The binder, a nanobody, covered a helical surface of a STAS domain-containing protein from bacterium ADurb.Bin236, where nonpolar side chains lie among polar and charged ones. Nothing was measured in the laboratory: all structures and effects on binding were model predictions.

Target sequence: MRDLKVEAKQADNGIELQLVGELIFSDTKQFMTDIPIRVRDKGPCVILNLDKLKFIDSAGLGSILYVSEALRMQCQSLRIINANNIIKNLLSKIKGVGTFILED

Starting nanobody: QVQLQESGGGLVQSGGSLRLSCAASRNISSFLMMGWYRQAPGNQRELVASIFSGGFTMYVDSVKGRFTISRDIAENTVYLQMNSLNPEDTAVYYCKGFRFRGSDLEAYWGKGTQVTVSS

A model of the two together, with the target as the first chain:
């Protein structure tokens, strides 16, 4: 069983979270609960670094939409970096629904 | 093809309550997100409340504490319970949902239901 691991790094204008493993249905409740709390008051810029994220399913994509809206309500922006090509393509499909910035 | 149908709108006095329903022709657990939007005359359509995969909910500030979004998976229906209504809540309320079909994200809108709150 692979668990999603989230590793935090302080950044000048906020916080960077590296996601390790997979973001799938079994992870989404914890992800949606924990991330807004963990980054609250850590600065205006939140970065999700996906360089070690191997897979994301439909529930995982929904959880990213949820988190992007939760952060907007906390006056924080969400930027997503280093997604592999498959995940980047999926994220580009939901970009117009959410408020996150997707880096190439 | 997915169809969304709203019901439960009507005329209510200030301070009153209404419950809106949005019946879906497809299993609502397959939606990435469903939500209620509203459009007052002369305004743009705006989000009111959302329910996400996994049951997590969100509300705009103007309705927090007064409105509750919920769902009944067995009935394929999303609800909006609206309490403590005021005239500023007057609008056409729309149900919207997003789901993937393959790699394509598709949006579905209902036809809307009128809510009128008199002073």
């Amino acid at each position: 069983m692979r668990d999603l691991k989230v590793e935090a790094k302080q950044a000048d204008n906020g916080i960077e979270l590296q996601l390790v493993g997979e973001l799938i249905f079994s992870d989404t409740k914890q992800f949606m609960t924990d991330i807004p709390i963990r980054v609250r008051d850590k600065g205006p810029c939140v970065i999700l670094n996906l360089d070690k994220l191997k897979f994301i399913d439909s529930a995982g994509l929904g959880s990213i939409l949820y988190v992007s809206e939760a952060l907007r309500m906390q006056c924080q922006s969400l930027r997503i970096i280093n997604a592999n090509n498959i995940i980047k393509n999926l994220l580009s499909k939901i970009k117009g629904v959410g408020t996150f910035i997707l880096e190439d | 093809q997915v169809q969304l149908q709203e019901s439960g709108g009507g005329l209510v006095q200030s301070g009153g309550s209404l419950r809106l329903s949005c019946a879906a022709s497809r299993n609502i657990s397959s939606f990435l997100m469903m939500g209620w939007y509203r459009q007052a005359p002369g305004n743009q359509r705006e989000l009111v409340a959302s329910i996400f995969s996994g049951g997590f909910t969100m509300y705009v500030d103007s309705v927090k504490g007064r409105f509750t979004i919920s769902r009944d998976i067995a009935e394929n229906t999303v609800y909006l319970q609206m309490n403590s209504l005021n005239p500023e809540d007057t609008a056409v309320y729309y149900c919207k949902g997003f789901r993937f079909r393959g790699s394509d994200l598709e949006a579905y809108w209902g036809k809307g239901t009128q809510v009128t709150v008199s002073s």

Residues were numbered sequentially along each chain rather than by an antibody scheme. Each trial applied swaps in the binder's loops (CDR1, CDR2 and CDR3) to the baseline, the best design up to that point.

## Trial 1: Positions 58 and 105

M58Y in CDR2 with L105F in CDR3 was predicted to rank below the baseline. Both swaps replaced flexible nonpolar side chains with aromatic rings. Neither the starting design nor the variant could be placed reliably on the target, so no contacts explained the difference.

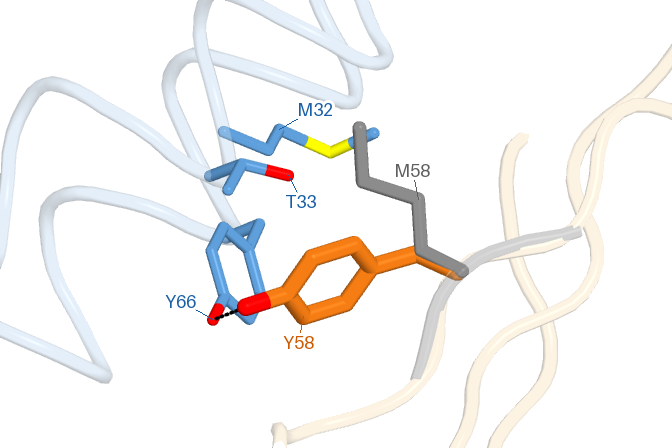
M58Y is overlaid near target Met32, Thr33 and Tyr66, with the old side chain gray, the new one orange and target residues blue. Each close-up shows one of several predicted models, with close polar atoms joined by dashes; the text follows the consensus of the predictions, so the two can differ.

## Trial 2: Positions 32, 52 and 56

With L32R in CDR1 and F52D and F56W in CDR2, the modelled interaction was undermined. Two hydrophobic side chains became charged and a third grew larger, but the binder's position remained uncertain and the cause unknown.

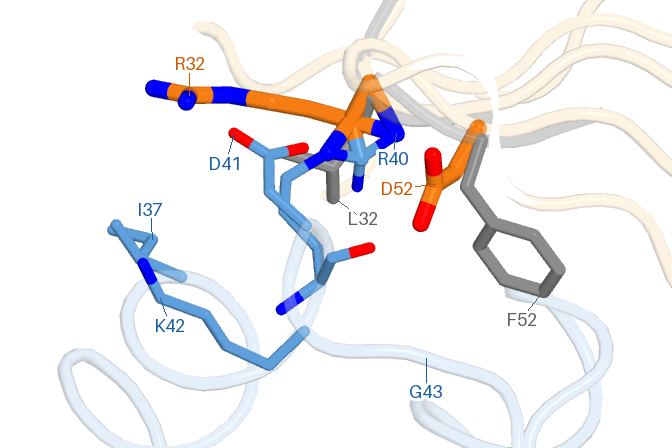
L32R and F52D are overlaid near target Ile37, Arg40, Asp41 and Lys42.

## Trial 3: Positions 59 and 105

Relative to the baseline, Y59D in CDR2 with L105G in CDR3 was expected to bind worse. An acid replaced a ring and glycine removed a side chain, again without a dependable pose to interpret.

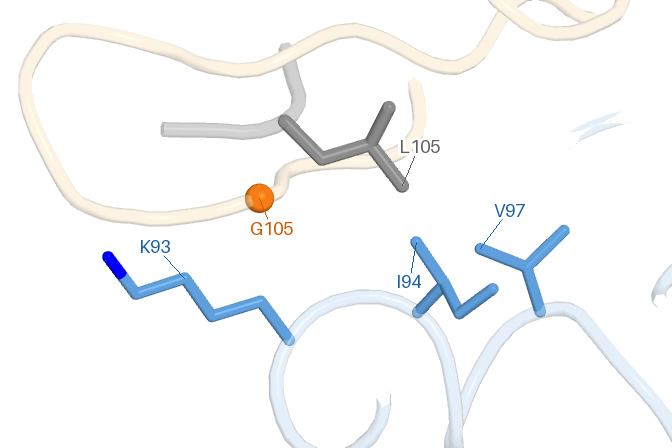
L105G is shown with target Lys93, Ile94 and Val97.

## Trial 4: Positions 52 and 56

For F52N with F56G, the computed verdict was worse binding. CDR2 lost two aromatic rings, although whether they had touched the target could not be established.

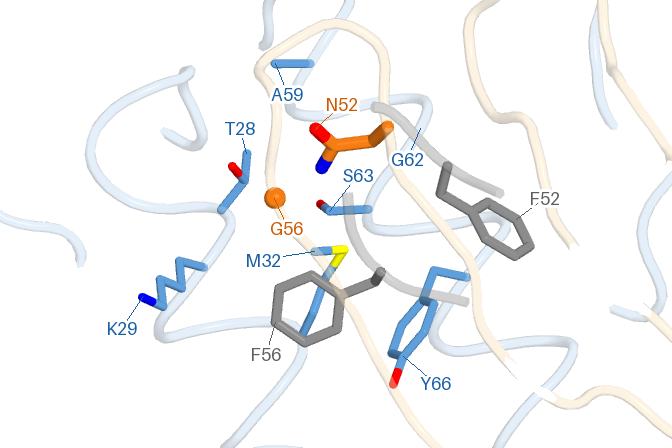
F52N and F56G are shown with target Thr28, Lys29, Met32 and Tyr66.

## Trial 5: Positions 33 and 98

With M33L in CDR1 and F98Y in CDR3 applied, predicted binding was enhanced, and a well-defined pose emerged. Binder Tyr98 rested against target Val97, while Leu33 only grazed target Leu65 and Val97. Leucine is less flexible than methionine, and tyrosine keeps a ring suited to nonpolar packing, but their contributions could not be separated. Both swaps entered the baseline.

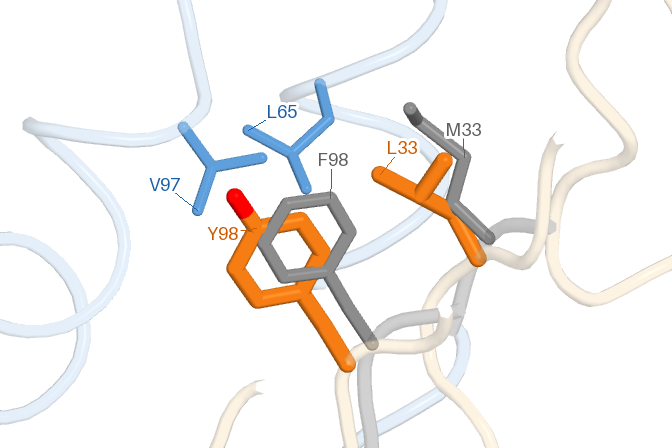
F98Y and M33L are shown with target Leu65 and Val97.

## Trial 6: Positions 56 and 58

F56V with M58A placed the design far below the baseline in predicted binding. Binder Phe56 had lain against target Lys29, Met32 and Tyr66, and Met58 had spanned target Tyr66, Glu69, Ala70 and Met73. Shortening both probably removed too much packing, and the pose became unreliable.

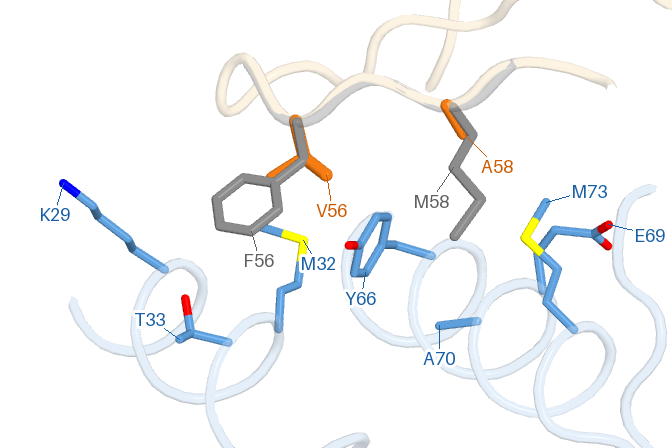
F56V and M58A are overlaid on the earlier pose, near target Lys29, Met32, Tyr66 and Met73.

## Trial 7: Positions 52 and 56

After F52H and F56V, the computed interaction was about as strong as before. Binder Phe52 had packed against target Leu65 and Tyr66; His52 instead met Thr28, Met32, Ala59 and Gly62 and hydrogen-bonded to the Ala59 backbone. Val56 retained target Lys29 and Met32 but lost Tyr66.

Elsewhere, binder Leu33 settled against target Leu65 and Tyr66, and the Thr57 backbone bonded to Tyr66. Binder Met58 lost target Glu69, and Ser103 lost its backbone hydrogen bond to target Lys93. Gains apparently offset losses, and the baseline stood.

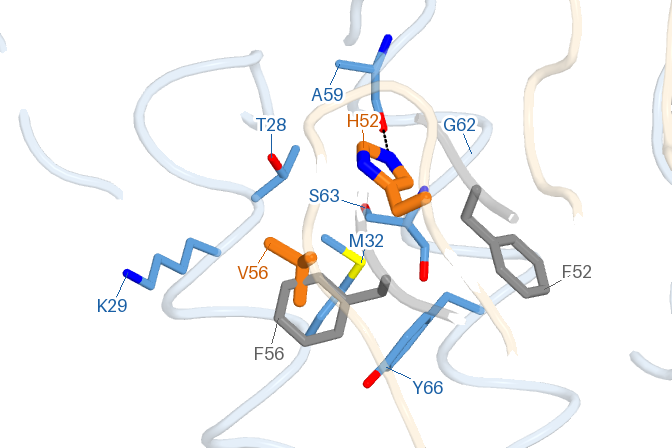
F52H and F56V are shown with target Thr28, Met32, Ala59 and Tyr66.

## Trial 8: Positions 32 and 59

Compared with the baseline, L32W with Y59H was predicted to bind far worse, and no dependable pose remained. Binder Leu32 had packed against target Leu61, whereas Tyr59 only brushed target Met73. Crowding by the bulky tryptophan was therefore a plausible, though unisolated, cause.

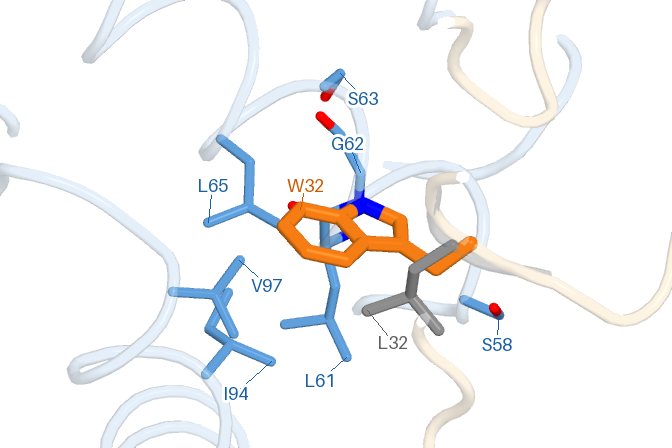
L32W is overlaid on the earlier pose, near target Ser58, Leu61 and Leu65.

## Trial 9: Positions 32 and 58

For L32N with M58I, the model's call was far worse binding, with no settled pose. Asparagine put a polar amide where leucine had met target Leu61, and branched isoleucine may have lacked methionine's reach from target Tyr66 to Met73. Either could have been responsible.

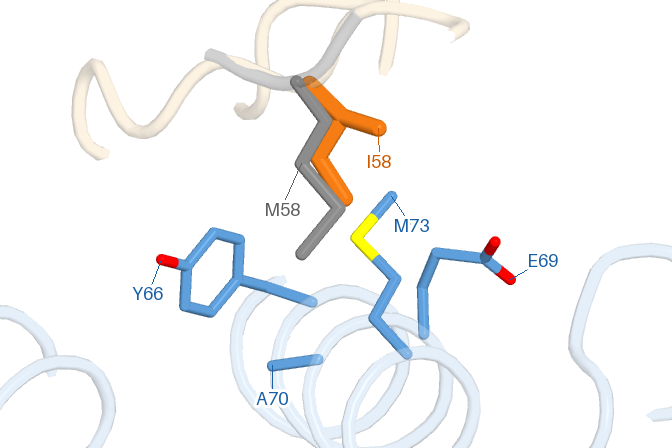
M58I is overlaid on the earlier pose, near target Tyr66, Glu69, Ala70 and Met73.

## Trial 10: Positions 57 and 103

With T57F in CDR2 and S103W in CDR3, predicted binding was roughly maintained. Binder Phe57, like the threonine, scarcely reached target Tyr66. Trp103 kept the backbone hydrogen bond to target Lys93 and added packing against Ile86 and Leu90. The extra contact brought no evident benefit, and neither swap was retained.

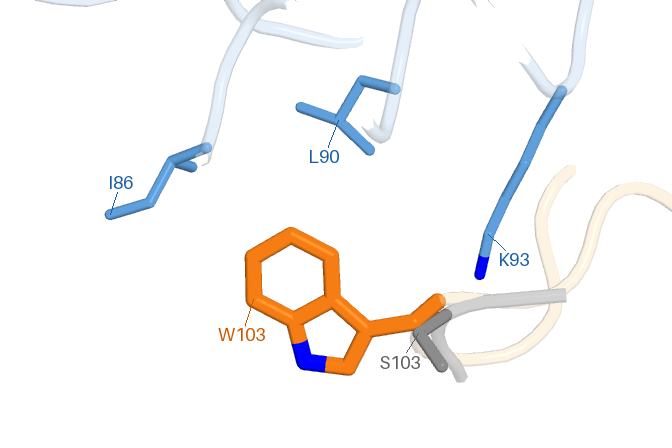
S103W is shown with target Ile86, Leu90 and Lys93.

## Trial 11: Positions 53 and 104

S53V in CDR2 with D104A in CDR3 was computed to rank far above the baseline. Binder Ser53 had only skimmed target Met32 and Ala59; Val53 packed against both, and against Gly62 and Ser63. Ala104 gave up the aspartate's salt bridge to target Lys93 and made no stable contact.

Valine plausibly filled the space over those small helix residues, while the salt bridge may have been worth little, as is common for exposed charge pairs. Neither swap was tested alone, and both were carried forward.

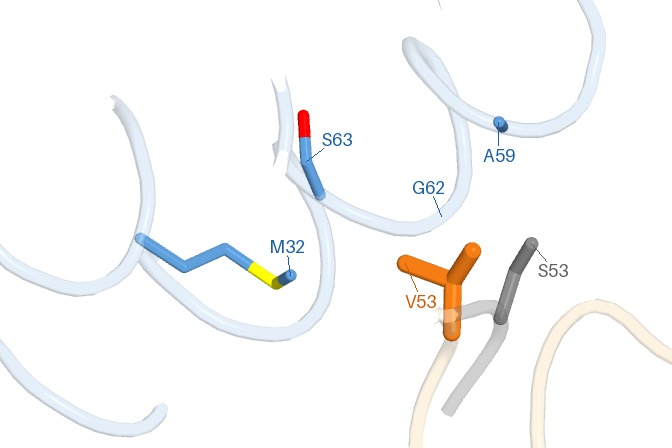
S53V is shown with target Met32, Ala59, Gly62 and Ser63.

## Trial 12: Positions 33 and 56

Owing to L33M and F56W, the predicted interaction was severely weakened and the pose grew uncertain. Binder Leu33 had made only slight contact with target Val97, but its reversal undid part of trial 5. Tryptophan may also have been too large for Phe56's place among target Lys29, Met32 and Tyr66.

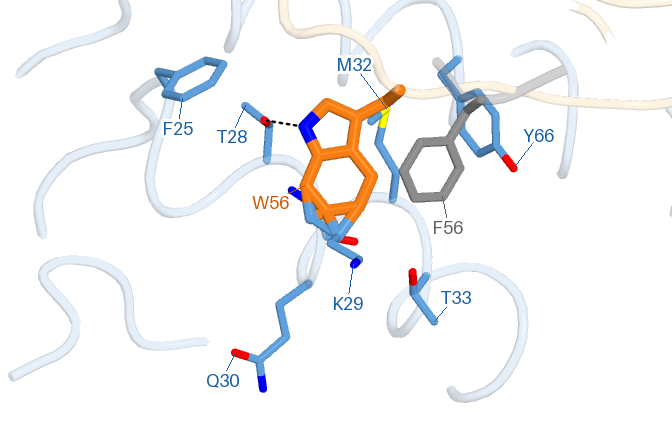
F56W is shown with target Lys29, Met32, Thr33 and Tyr66.

## Trial 13: Positions 52, 53 and 56

Relative to the baseline, F52M, V53T and F56Y together were expected to bind far worse, and the variant had no reliable placement. Position 52 lost the ring that had met target Leu65 and Tyr66, while both residues touching target Met32 acquired hydroxyls. Burying unpaired polar groups could have been costly, though no single swap could be blamed.

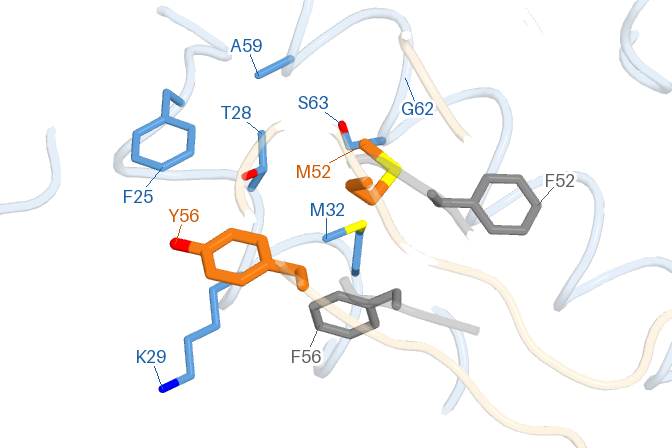
F52M and F56Y are shown with target Thr28, Lys29, Met32 and Ala59.

## Trial 14: Positions 53 and 56

For V53N with F56V, the prediction was far worse binding, without a trustworthy pose. Val56 had been tolerated alongside His52 in trial 7, so suspicion fell on placing asparagine where valine had packed against target Met32, Ala59, Gly62 and Ser63. The differing backgrounds left this uncertain.

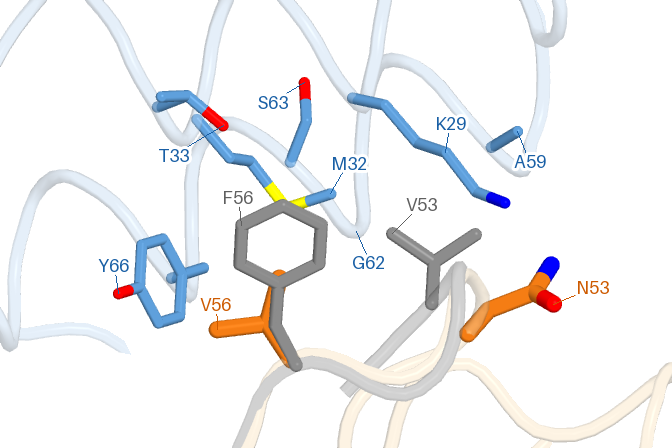
F56V and V53N are overlaid on the earlier pose, near target Met32, Ala59, Gly62 and Tyr66.

## Trial 15: Positions 32, 54 and 59

With L32I, G54N and Y59I applied, modelled binding was enhanced. Binder Leu32 by now lay against target Leu65; Ile32 kept that contact and added Ser58. In CDR2, Gly54 had made no lasting contact, whereas Asn54 hydrogen-bonded to target Thr28 and packed against Lys29. Ile59, like the tyrosine, merely grazed target Met73. The new contacts offered a likely explanation, with the amide finding a polar partner, and all three swaps joined the baseline.

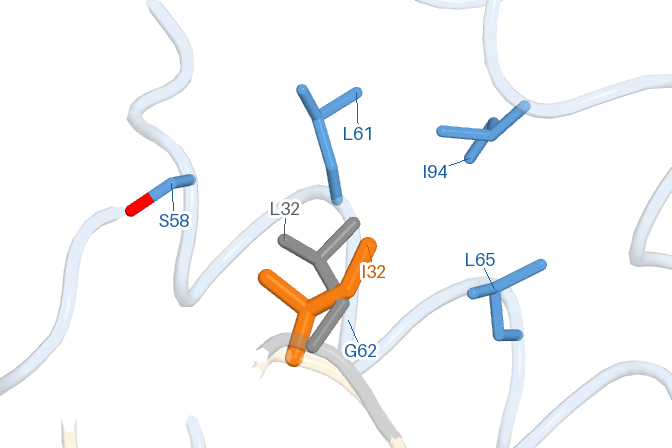
L32I is shown with target Ser58, Leu61 and Leu65.

## Trial 16: Positions 52, 56 and 58

F52H, F56V and M58A placed the design far below the baseline in computed binding, and the pose shifted. Binder His52 and Val56 repeated their trial 7 contacts, but Ala58 kept only target Tyr66, losing Glu69, Ala70 and Met73. Binder Ile32 also lost target Leu65, and Val53 lost Met32 and Gly62.

New packing of binder Leu33 and Ser50 against target Tyr66, and of Asn54 against Phe25, did not compensate. The contrast with trial 7 suggested that Met58 mattered, although the baseline had since changed.

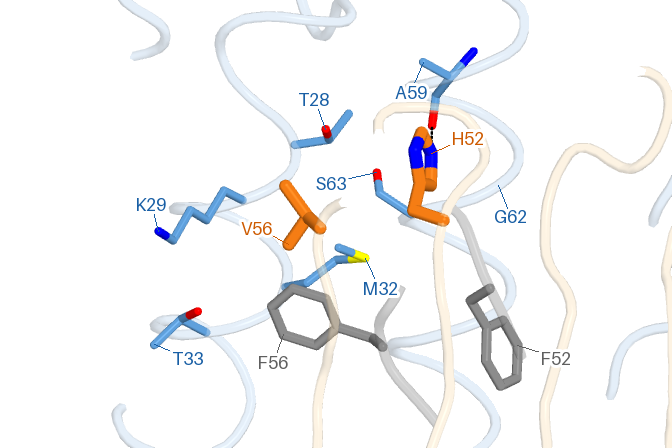
F52H and F56V are shown with target Thr28, Lys29, Met32 and Ala59.

## What the predictions favored

The best design came from trial 15 and carried L32I, M33L, S53V, G54N, Y59I, F98Y and D104A. It had a confidently modelled interface and was predicted to bind far better than the start.

Final nanobody: QVQLQESGGGLVQSGGSLRLSCAASRNISSFILMGWYRQAPGNQRELVASIFVNGFTMIVDSVKGRFTISRDIAENTVYLQMNSLNPEDTAVYYCKGYRFRGSALEAYWGKGTQVTVSS

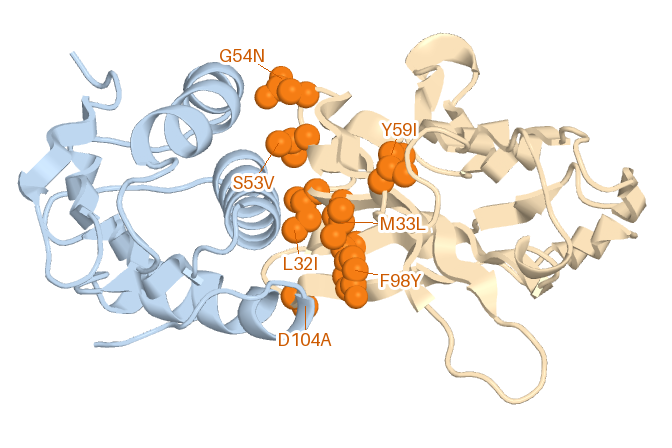
The final complex shows the target in pale blue, the binder in pale orange and changed side chains as orange spheres.

The predictions favored a largely hydrophobic interface centered on CDR2. Binder Phe52 and Phe56 supplied rings around target Tyr66, and Met58 extended an unbranched chain to Met73. Compact, nonpolar Val53 covered target Met32, Gly62 and Ser63, while polar Asn54 paired with Thr28.

CDR1 was best served by medium aliphatic residues: Ile32, against target Ser58 and Leu65, and Leu33. In CDR3, Tyr98 met target Val97, Phe100 met Leu61 and Ile94, Leu105 met Lys93 and Ile94, and the Ser103 backbone bonded to Lys93. The salt bridge to Lys93 appeared dispensable, as did added bulk at 57 and 103.

Because swaps were always combined, the warnings remained inferences. The predictions argued against polar or very bulky residues at binder position 32, polar replacements for Val53, enlarging Phe56 and replacing Met58.